A nanobody against a Nitrospina BON domain-containing protein

The starting design is a nanobody that sits across the helix and loops of its target, a BON domain-containing protein from Nitrospina. All structures and binding outcomes here come from computation, and none were measured.

Target: MLRWMSCALLTIALLLPVSTYARELRQPWQILIDSVTYLRGLPEVAWVRVEGHHVLIGWTEPPRRFRAINLTAAKYASRALPKEEVHIVSLRANQDEWHPGSDEPSLCTTAAIKGEIIKTNC

Starting nanobody: QVQLVESGGGLVRTGGSLRLSCAASGSISSINQIKWYRQAPGLQREWIATIRASGKPFYASSVEGRFTGSRENEETVYLYLNNLEPEDTAVYYCEVIDRSNGPAYWGQGTQVTVSS

A model of the two together, with the target as the first chain:
């Protein structure tokens, strides 16, 4: 199955525009950011970025419901990348250099797989 | 429809200052926030500042203390770039978000080049 998909992609690339071919080979980080693009529109969110399988949310002034927003984002992101455990990390906007493994605590984090929450402190 | 125009970029020496502006024209009835990003050649676009509707600014760690954002009015935001370093060389973009979950609008960018 994967071998046929690779061959079909190569054959189809000759008949399809480059953008279509590139879309079929999207990296996990692109899939994750697309799944949570709505977060960028929230008035309390300064930035959203992805590192590995972690979605990082930089909050300006977290609303009361920011924990629920984190949980919902974990469900959406983990459905979009269903073979991977996904982490949604809520941070302060000025923690923009934070990375998985940092000593500085996040505001909260949720892990999910296939739309199901595995672990959370949100 | 909304048009965004970034301006104020240019060539400056290390330690120099510039004022960037982002002006929206057209009918955005409620601009939620204005964000500044930059992109250096070969690098991913980097968030540098967010100016909320209230005018309250938030900055990336790499620019805090050197860059200052201010909101002139509902359609114009300034970004003051002080103590510029060669690492600040990039195309600077503003992004406007119309209400929660509304479409994002981007300008064409303004080049900032910092020489040593």
């Amino acid at each position: 199955m994967l071998r046929w998909m690779s061959c079909a992609l190569l054959t189809i690339a000759l008949l399809l525009p480059v953008s279509t071919y590139a879309r079929e080979l999207r990296q996990p980080w692109q899939i994750l950011i697309d799944s949570v693009t709505y977060l960028r529109g929230l008035p309390e969110v300064a930035w959203v970025r992805v590192e590995g399988h972690h979605v990082l949310i930089g909050w300006t002034e977290p609303p009361r419901r920011f924990r629920a927003i984190n949980l919902t984002a974990a469900k959406y992101a983990s459905r979009a990348l269903p073979k991977e455990e996904v982490h949604i990390v809520s941070l302060r906007a000025n923690q923009d250099e934070w990375h998985p493994g940092s000593d500085e605590p996040s505001l909260c984090t949720t892990a999910a797989i296939k739309g199901e929450i595995i672990k959370t402190n949100c | 429809q909304v048009q965004l125009v970034e301006s104020g970029g240019g060539l400056v020496r290390t330690g120099g200052s510039l004022r960037l502006s982002c002006a929206a024209s057209g009918s955005i009835s409620s601009i939620n926030q204005i964000k500044w990003y930059r992109q250096a050649p070969g690098l991913q676009r980097e968030w540098i500042a967010t100016i909320r509707a209230s005018g309250k600014p938030f900055y990336a760690s790499s620019v805090e203390g050197r860059f200052t954002g201010s909101r002139e009015n509902e359609e114009t935001v300034y970004l003051y770039l002080n103590n510029l370093e060669p690492e600040d060389t990039a195309v600077y973009y503003c992004e406007v978000i119309d209400r929660s979950n509304g479409p994002a609008y981007w300008g064409q960018g303004t080049q900032v080049t910092v020489s040593s």

Numbering is sequential along each chain rather than following an antibody scheme, and every mutation is in the nanobody.

In CDR1, N32, Q33 and K35 hydrogen-bond to the target's backbone between R40 and V45. In CDR2, R52 and K56 form salt bridges with target E61, F58 rests on target T60, and T50 joins framework W47 against target A46. In CDR3, E95 pairs with target R40 and I97 lies against target G41. Framework Y37 and S61 hydrogen-bond to target R40 and D96, respectively. This design is the first running best.

I need a binder at least as good as the running best. Does the I34F, F58Y variant clear that bar? Yes, it is predicted to surpass it. Tyrosine keeps the ring against target T60 and adds a hydroxyl, gaining a hydrogen bond to target E61. That plausibly helps, but the credit may be shared: although position 34 has no lasting target contact, it could influence the fold, and binder I97 now also leans on target R40. Both mutations carry forward.

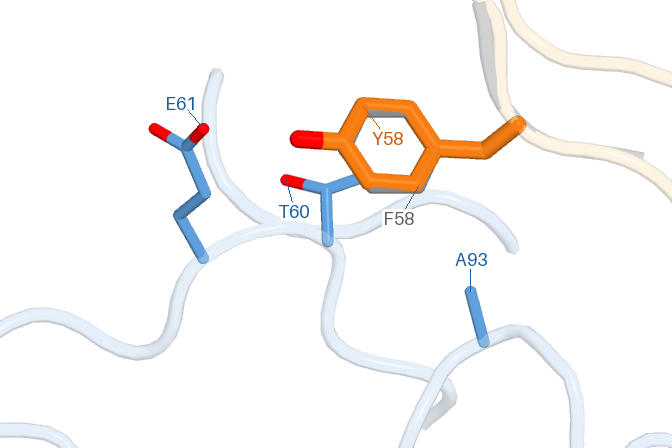
F58Y beside target T60, E61 and A93, with the old side chain gray, the new one orange and target residues blue. In every panel, a dashed line is a polar contact in that particular model; a bond that most other predictions lack is treated as absent in the text.

Do Y58H and I97V together increase binding, decrease it or leave it unchanged? Predicted binding decreases sharply, and no reliable pose emerges. Histidine is shorter than the tyrosine that reached target E61, and valine trims the side chain lying on target R40 and G41. Either could be responsible.

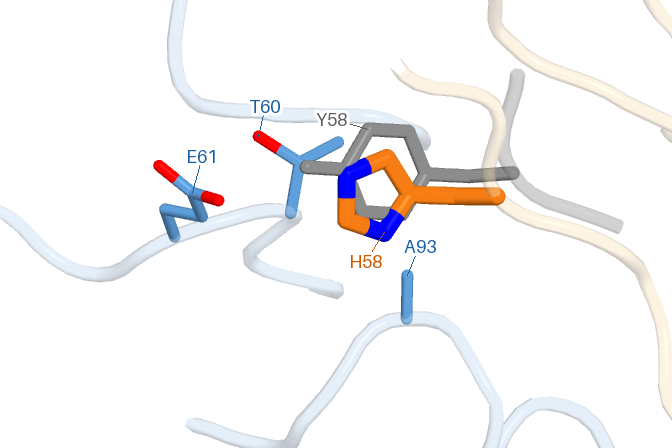
Y58H near target T60, E61 and A93.

Should I expect E95L to boost binding? No, expect a steep decline. The variant cannot be placed on the target with confidence. Leucine has no charge to pair with target R40, so this lone mutation suggests that the salt bridge is an anchor.

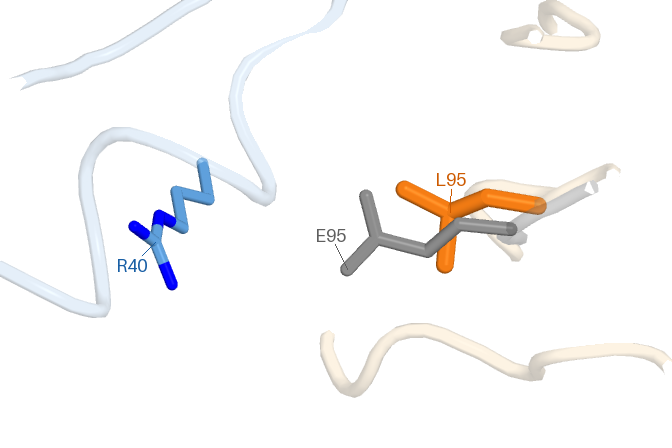
E95L beside target R40.

Does I97E at least match the running best? No, it is predicted to fall far short, with no dependable pose. An acid near target R40 might seem attractive, but isoleucine provided nonpolar contact with R40 and G41. A carboxylate may be costly to bury there, especially near the binder's own E95.

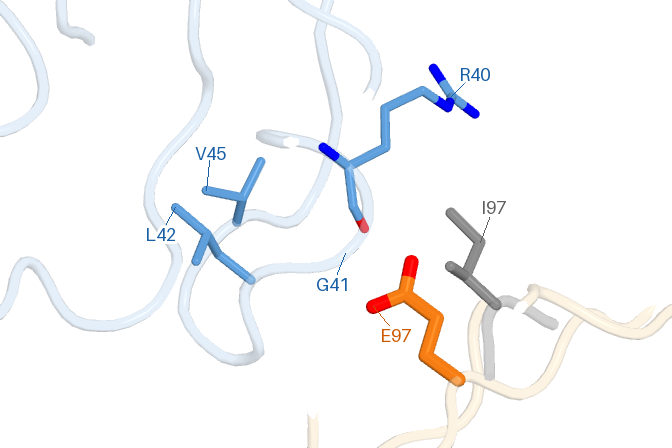
I97E among target R40, G41, L42 and V45.

How would you classify the effect of N32V, R52G, Y59G and S100N? It is a large predicted decrease. V32 gives up asparagine's contacts with target G41 and P43, and G52 gives up arginine's with target P43, T60 and E61. Binder K56 and Y58 also lose their bonds to E61, and a few gains elsewhere do not compensate. Positions 59 and 100 had little or no contact, though the new glycines could loosen CDR2.

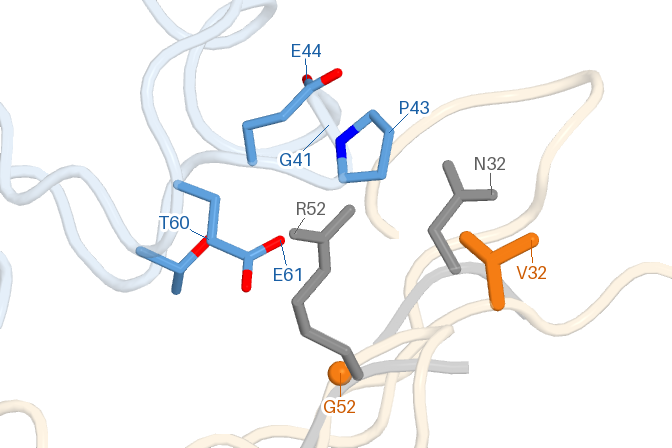
R52G and N32V with target G41, P43, T60 and E61.

Are R52L and I97T likely to strengthen binding? No, expect a large drop. Leucine rests against target E61 without arginine's salt bridge or hydrogen bonds, and the more polar threonine only grazes target G41. The pose shifts, and binder N32, Q33 and W47 lose hydrogen bonds to the target's backbone. This round cannot separate the two mutations.

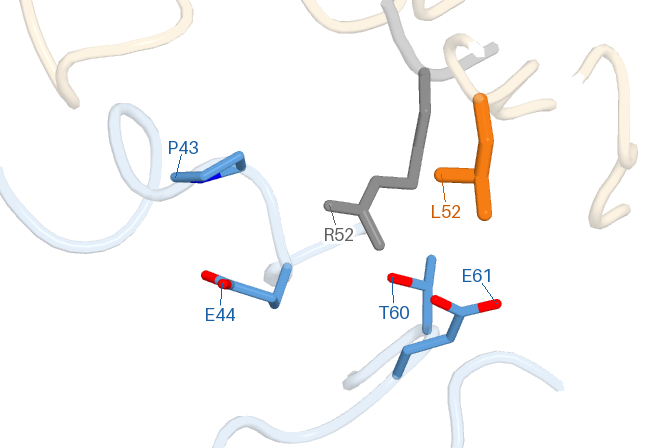
R52L near target P43, E44, T60 and E61.

Does the Q33P, Y58F variant hold its own against the running best? No, its predicted binding is far weaker and its pose uncertain. Proline cannot donate the hydrogen bonds that Q33 made to target L42 and V45, and phenylalanine lacks the hydroxyl for target E61. The starting design already had F58, which makes proline the likelier culprit.

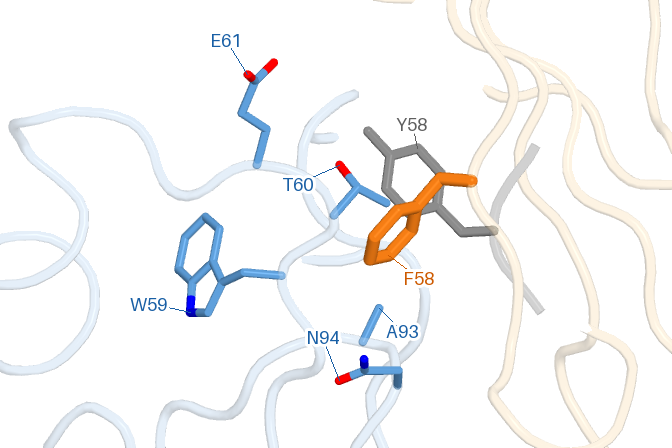
Y58F near target T60, E61 and A93.

Which way do K56R and N101V move binding? It goes far down in the prediction, which finds no convincing pose. Arginine keeps the charge that paired with target E61 but changes its shape and reach, while N101 only brushed target Y38. These contacts do not readily explain so large a loss.

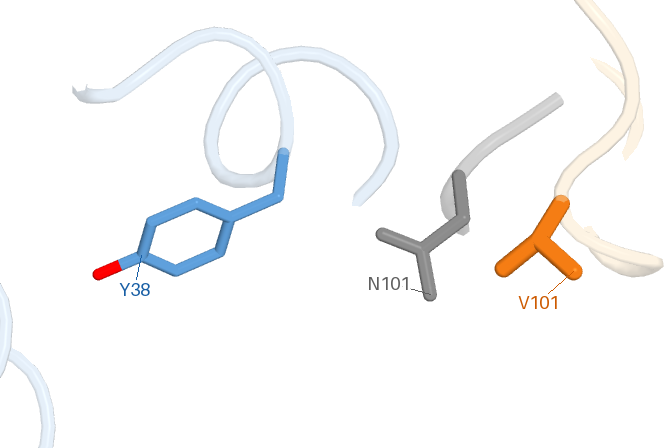
N101V near target Y38, with the variant laid onto the earlier design's pose.

Should I expect a gain from K56N? No, expect a major decline. Short, neutral asparagine loses the salt bridge to target E61, and binder Y58 loses its hydrogen bond to the same residue. Binder Q33 and R52 shed bonds too, so the lysine appears to steady more than its own contact.

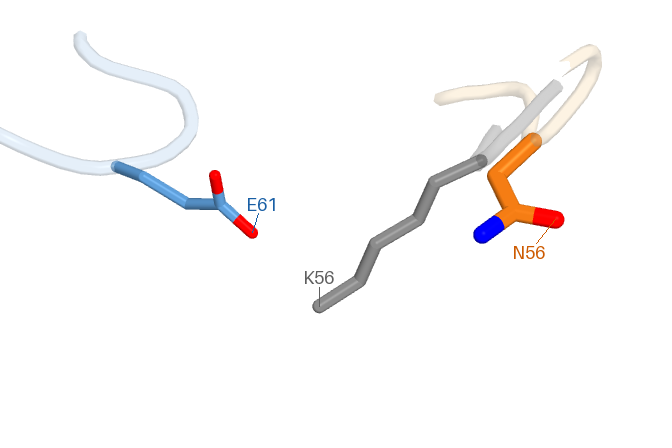
K56N beside target E61.

Is the Y58N, I97R variant at least as good as the running best? No, it is predicted to be far worse, without a trustworthy pose. Asparagine removes the ring from target T60, and arginine brings a bulky positive group toward target R40. Lost packing and charge repulsion are both plausible causes.

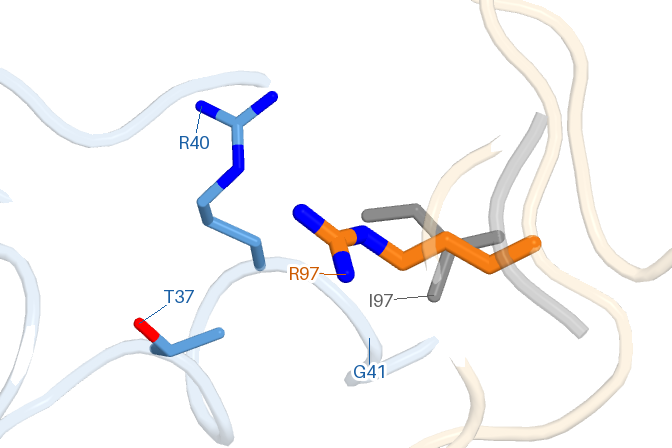
I97R near target T37, R40 and G41, with the variant overlaid on the earlier design's pose.

Is binding higher, lower or unchanged with T50S, Y58D, E95D and I97S? It is computed to be much lower, and the pose is unresolved. Every side chain shrinks, potentially weakening contact with target A46, T60, R40 and G41. D58 also puts an acid near target E61, while D95 keeps its charge but has less reach toward R40. No single cause stands out.

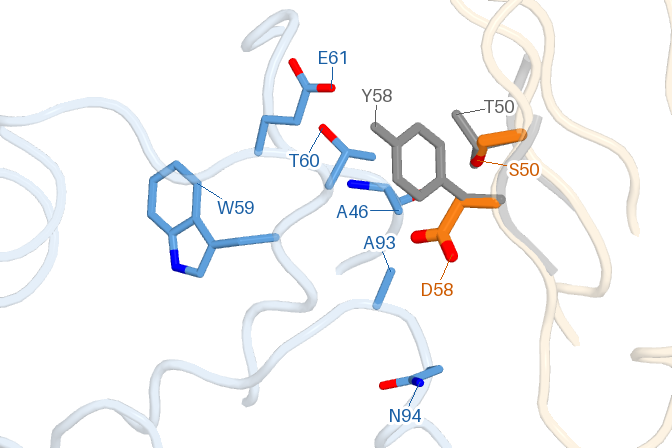
Y58D and T50S near target A46, T60 and E61, with the variant laid onto the earlier design's pose.

Would K35E, T50S, Y58W and Y59R boost binding? No, a steep fall is predicted, with no settled pose. Glutamate cannot replace lysine as a hydrogen-bond donor to the backbone of target R40. Serine offers target A46 less surface, tryptophan may crowd target T60 and E61, and Y59 only skimmed target N94. Their separate effects are unknown.

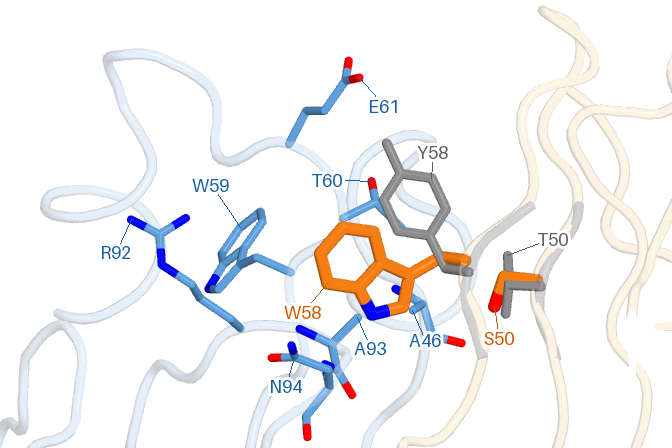
Y58W and T50S near target A46, T60 and E61, with the variant overlaid on the earlier design's pose.

Does the R52L, R99P, S100Y, P103A variant meet the standard of the running best? Yes, it is predicted to exceed it, and all four mutations carry forward. The contacts do not explain why. L52 merely brushes target P43 and T60, P99 grazes target G41 as arginine did, and positions 100 and 103 make no steady contact. Binder K35 gains a hydrogen bond to target V45, while N32 loses its bond to G41. The CDR3 mutations may favor a suitable loop shape, and the arginine at 52 is evidently dispensable in this combination.

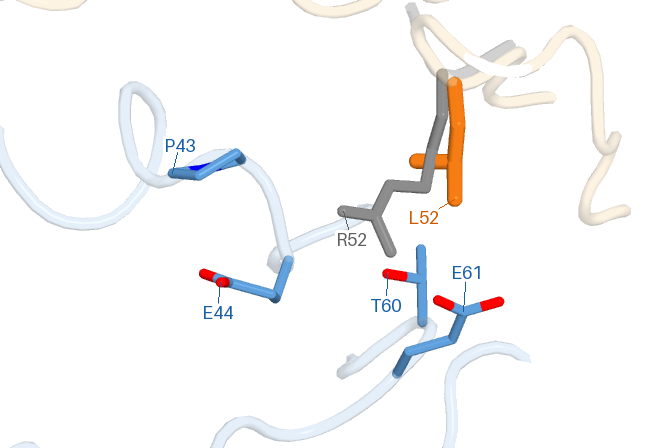
R52L with target P43, E44, T60 and E61.

Does I97A raise binding, lower it or make no difference? Predicted binding rises, and this variant becomes the running best. Alanine still rests on target R40 but withdraws from target G41, whose backbone regains its hydrogen bond from binder N32. Binder K35 and Y37 lose bonds to target V45 and R40. With this CDR3, a small nonpolar group may let the surfaces settle together better.

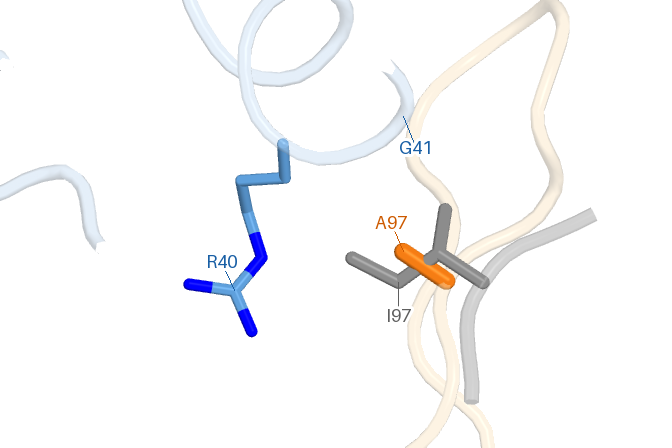
I97A beside target R40 and G41.

Should I expect stronger binding from Y58R, E95Y, P99Y and G102H? No, expect it to be far weaker, with no credible pose. The variant gives up both the ring against target T60, E61 and A93 and the salt bridge to target R40. It also adds bulk at 99 and 102, which lie close to the target's helix and may have little room.

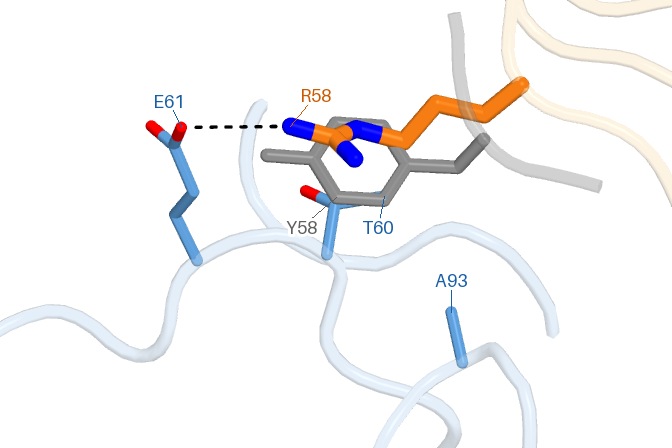
Y58R near target T60, E61 and A93.

Does E95I clear the bar set by the running best? No, it is predicted to miss by a wide margin. Isoleucine makes no steady target contact, and binder N32 and Q33 lose contacts along target G41 to P43, despite gains elsewhere. As with leucine, a hydrophobic side chain seems a poor substitute for the charge facing target R40.

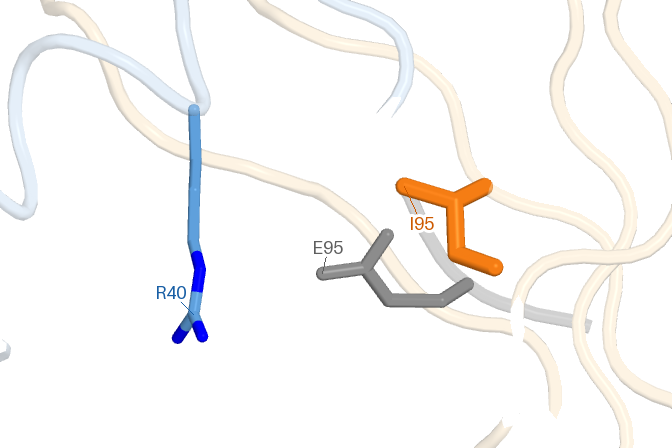
E95I beside target R40.

How do N32H and N101D affect binding? They decrease it in the prediction. Histidine stays against target P43 but loses the hydrogen bond to target G41, while D101 only skims target T37 and Y38, as asparagine did. Binder G102 gains a bond to target R40, but Q33, Y58 and S61 each give up contact. Neither mutation can be blamed alone.

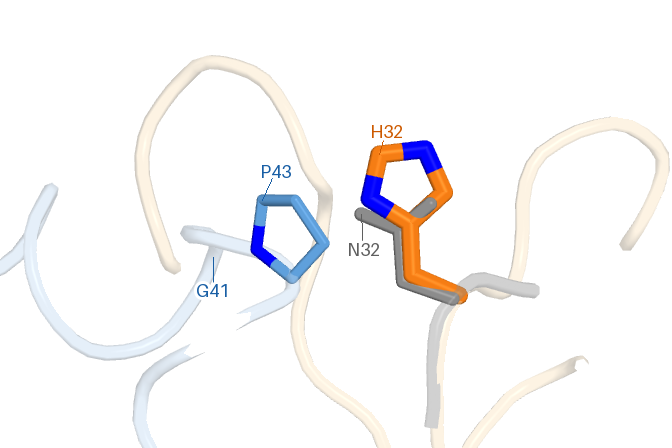
N32H beside target G41 and P43.

Is a boost likely from N32R? No, expect about the same binding, so the running best stays. Arginine touches target G41 and P43 only lightly, and binder Q33 loses its bond to P43. The asparagine's contacts therefore appear optional.

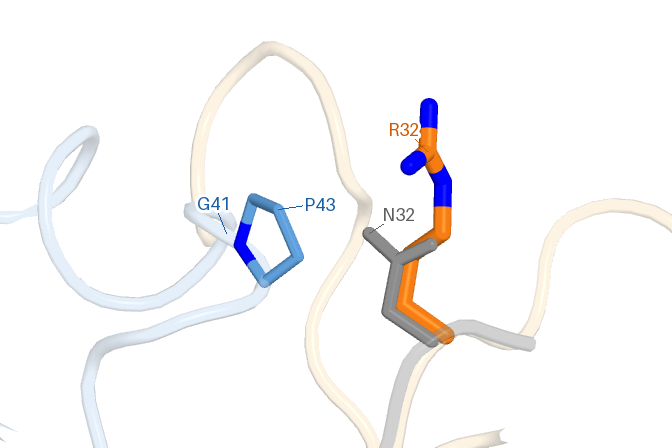
N32R beside target G41 and P43.

Can Q33L match or beat the running best? No, it is predicted to fall well short, by a large margin. Leucine still lies against target P43 but cannot make glutamine's hydrogen bonds to the backbone of target L42, P43 and V45. Binder N32, W47 and Y58 lose contacts too. This loop seems to need a polar partner as well as a close fit.

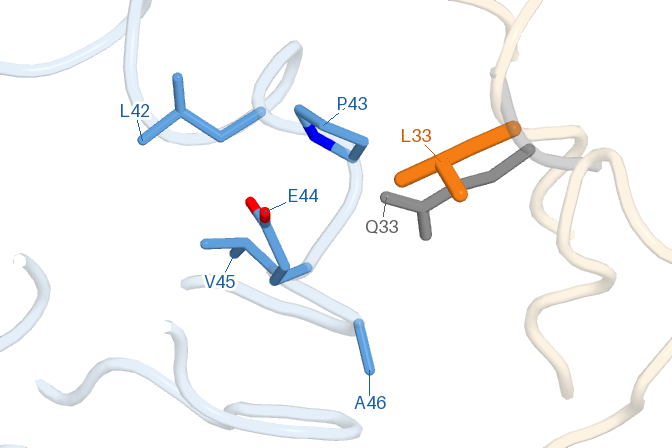
Q33L along target L42, P43, E44, V45 and A46.

The overall best design carries I34F, R52L, F58Y, I97A, R99P, S100Y and P103A. Its modelled interface is confident, and its predicted binding is far better than that of the start.

Final nanobody: QVQLVESGGGLVRTGGSLRLSCAASGSISSINQFKWYRQAPGLQREWIATILASGKPYYASSVEGRFTGSRENEETVYLYLNNLEPEDTAVYYCEVADPYNGAAYWGQGTQVTVSS

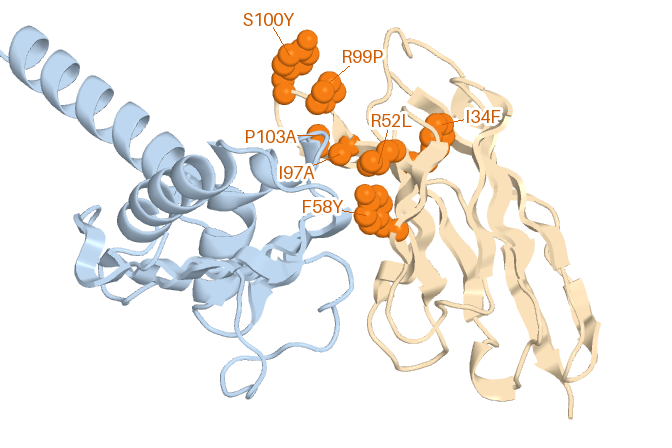
The final complex, with the target pale blue, the nanobody pale orange and side chains that differ from the start as orange spheres.

What does this target want from a binder? The predictions most clearly favor glutamate at binder position 95 for target R40, lysine at 56 for target E61, and glutamine at 33 for the target backbone from L42 to V45. They also favor alanine at 97 against R40 and, less conclusively, tyrosine at 58 against target T60, E61 and A93. Binder K35, W47, T50 and S61 complete the interface along target R40, A46 and D96, though none was tested alone. Position 32 tolerates arginine, and 52 accepts leucine alongside the altered CDR3. The predictions argue against hydrophobic replacements at 33 or 95, a short neutral residue at 56, and an acid at 97. Changing several contacting side chains at once also fared poorly.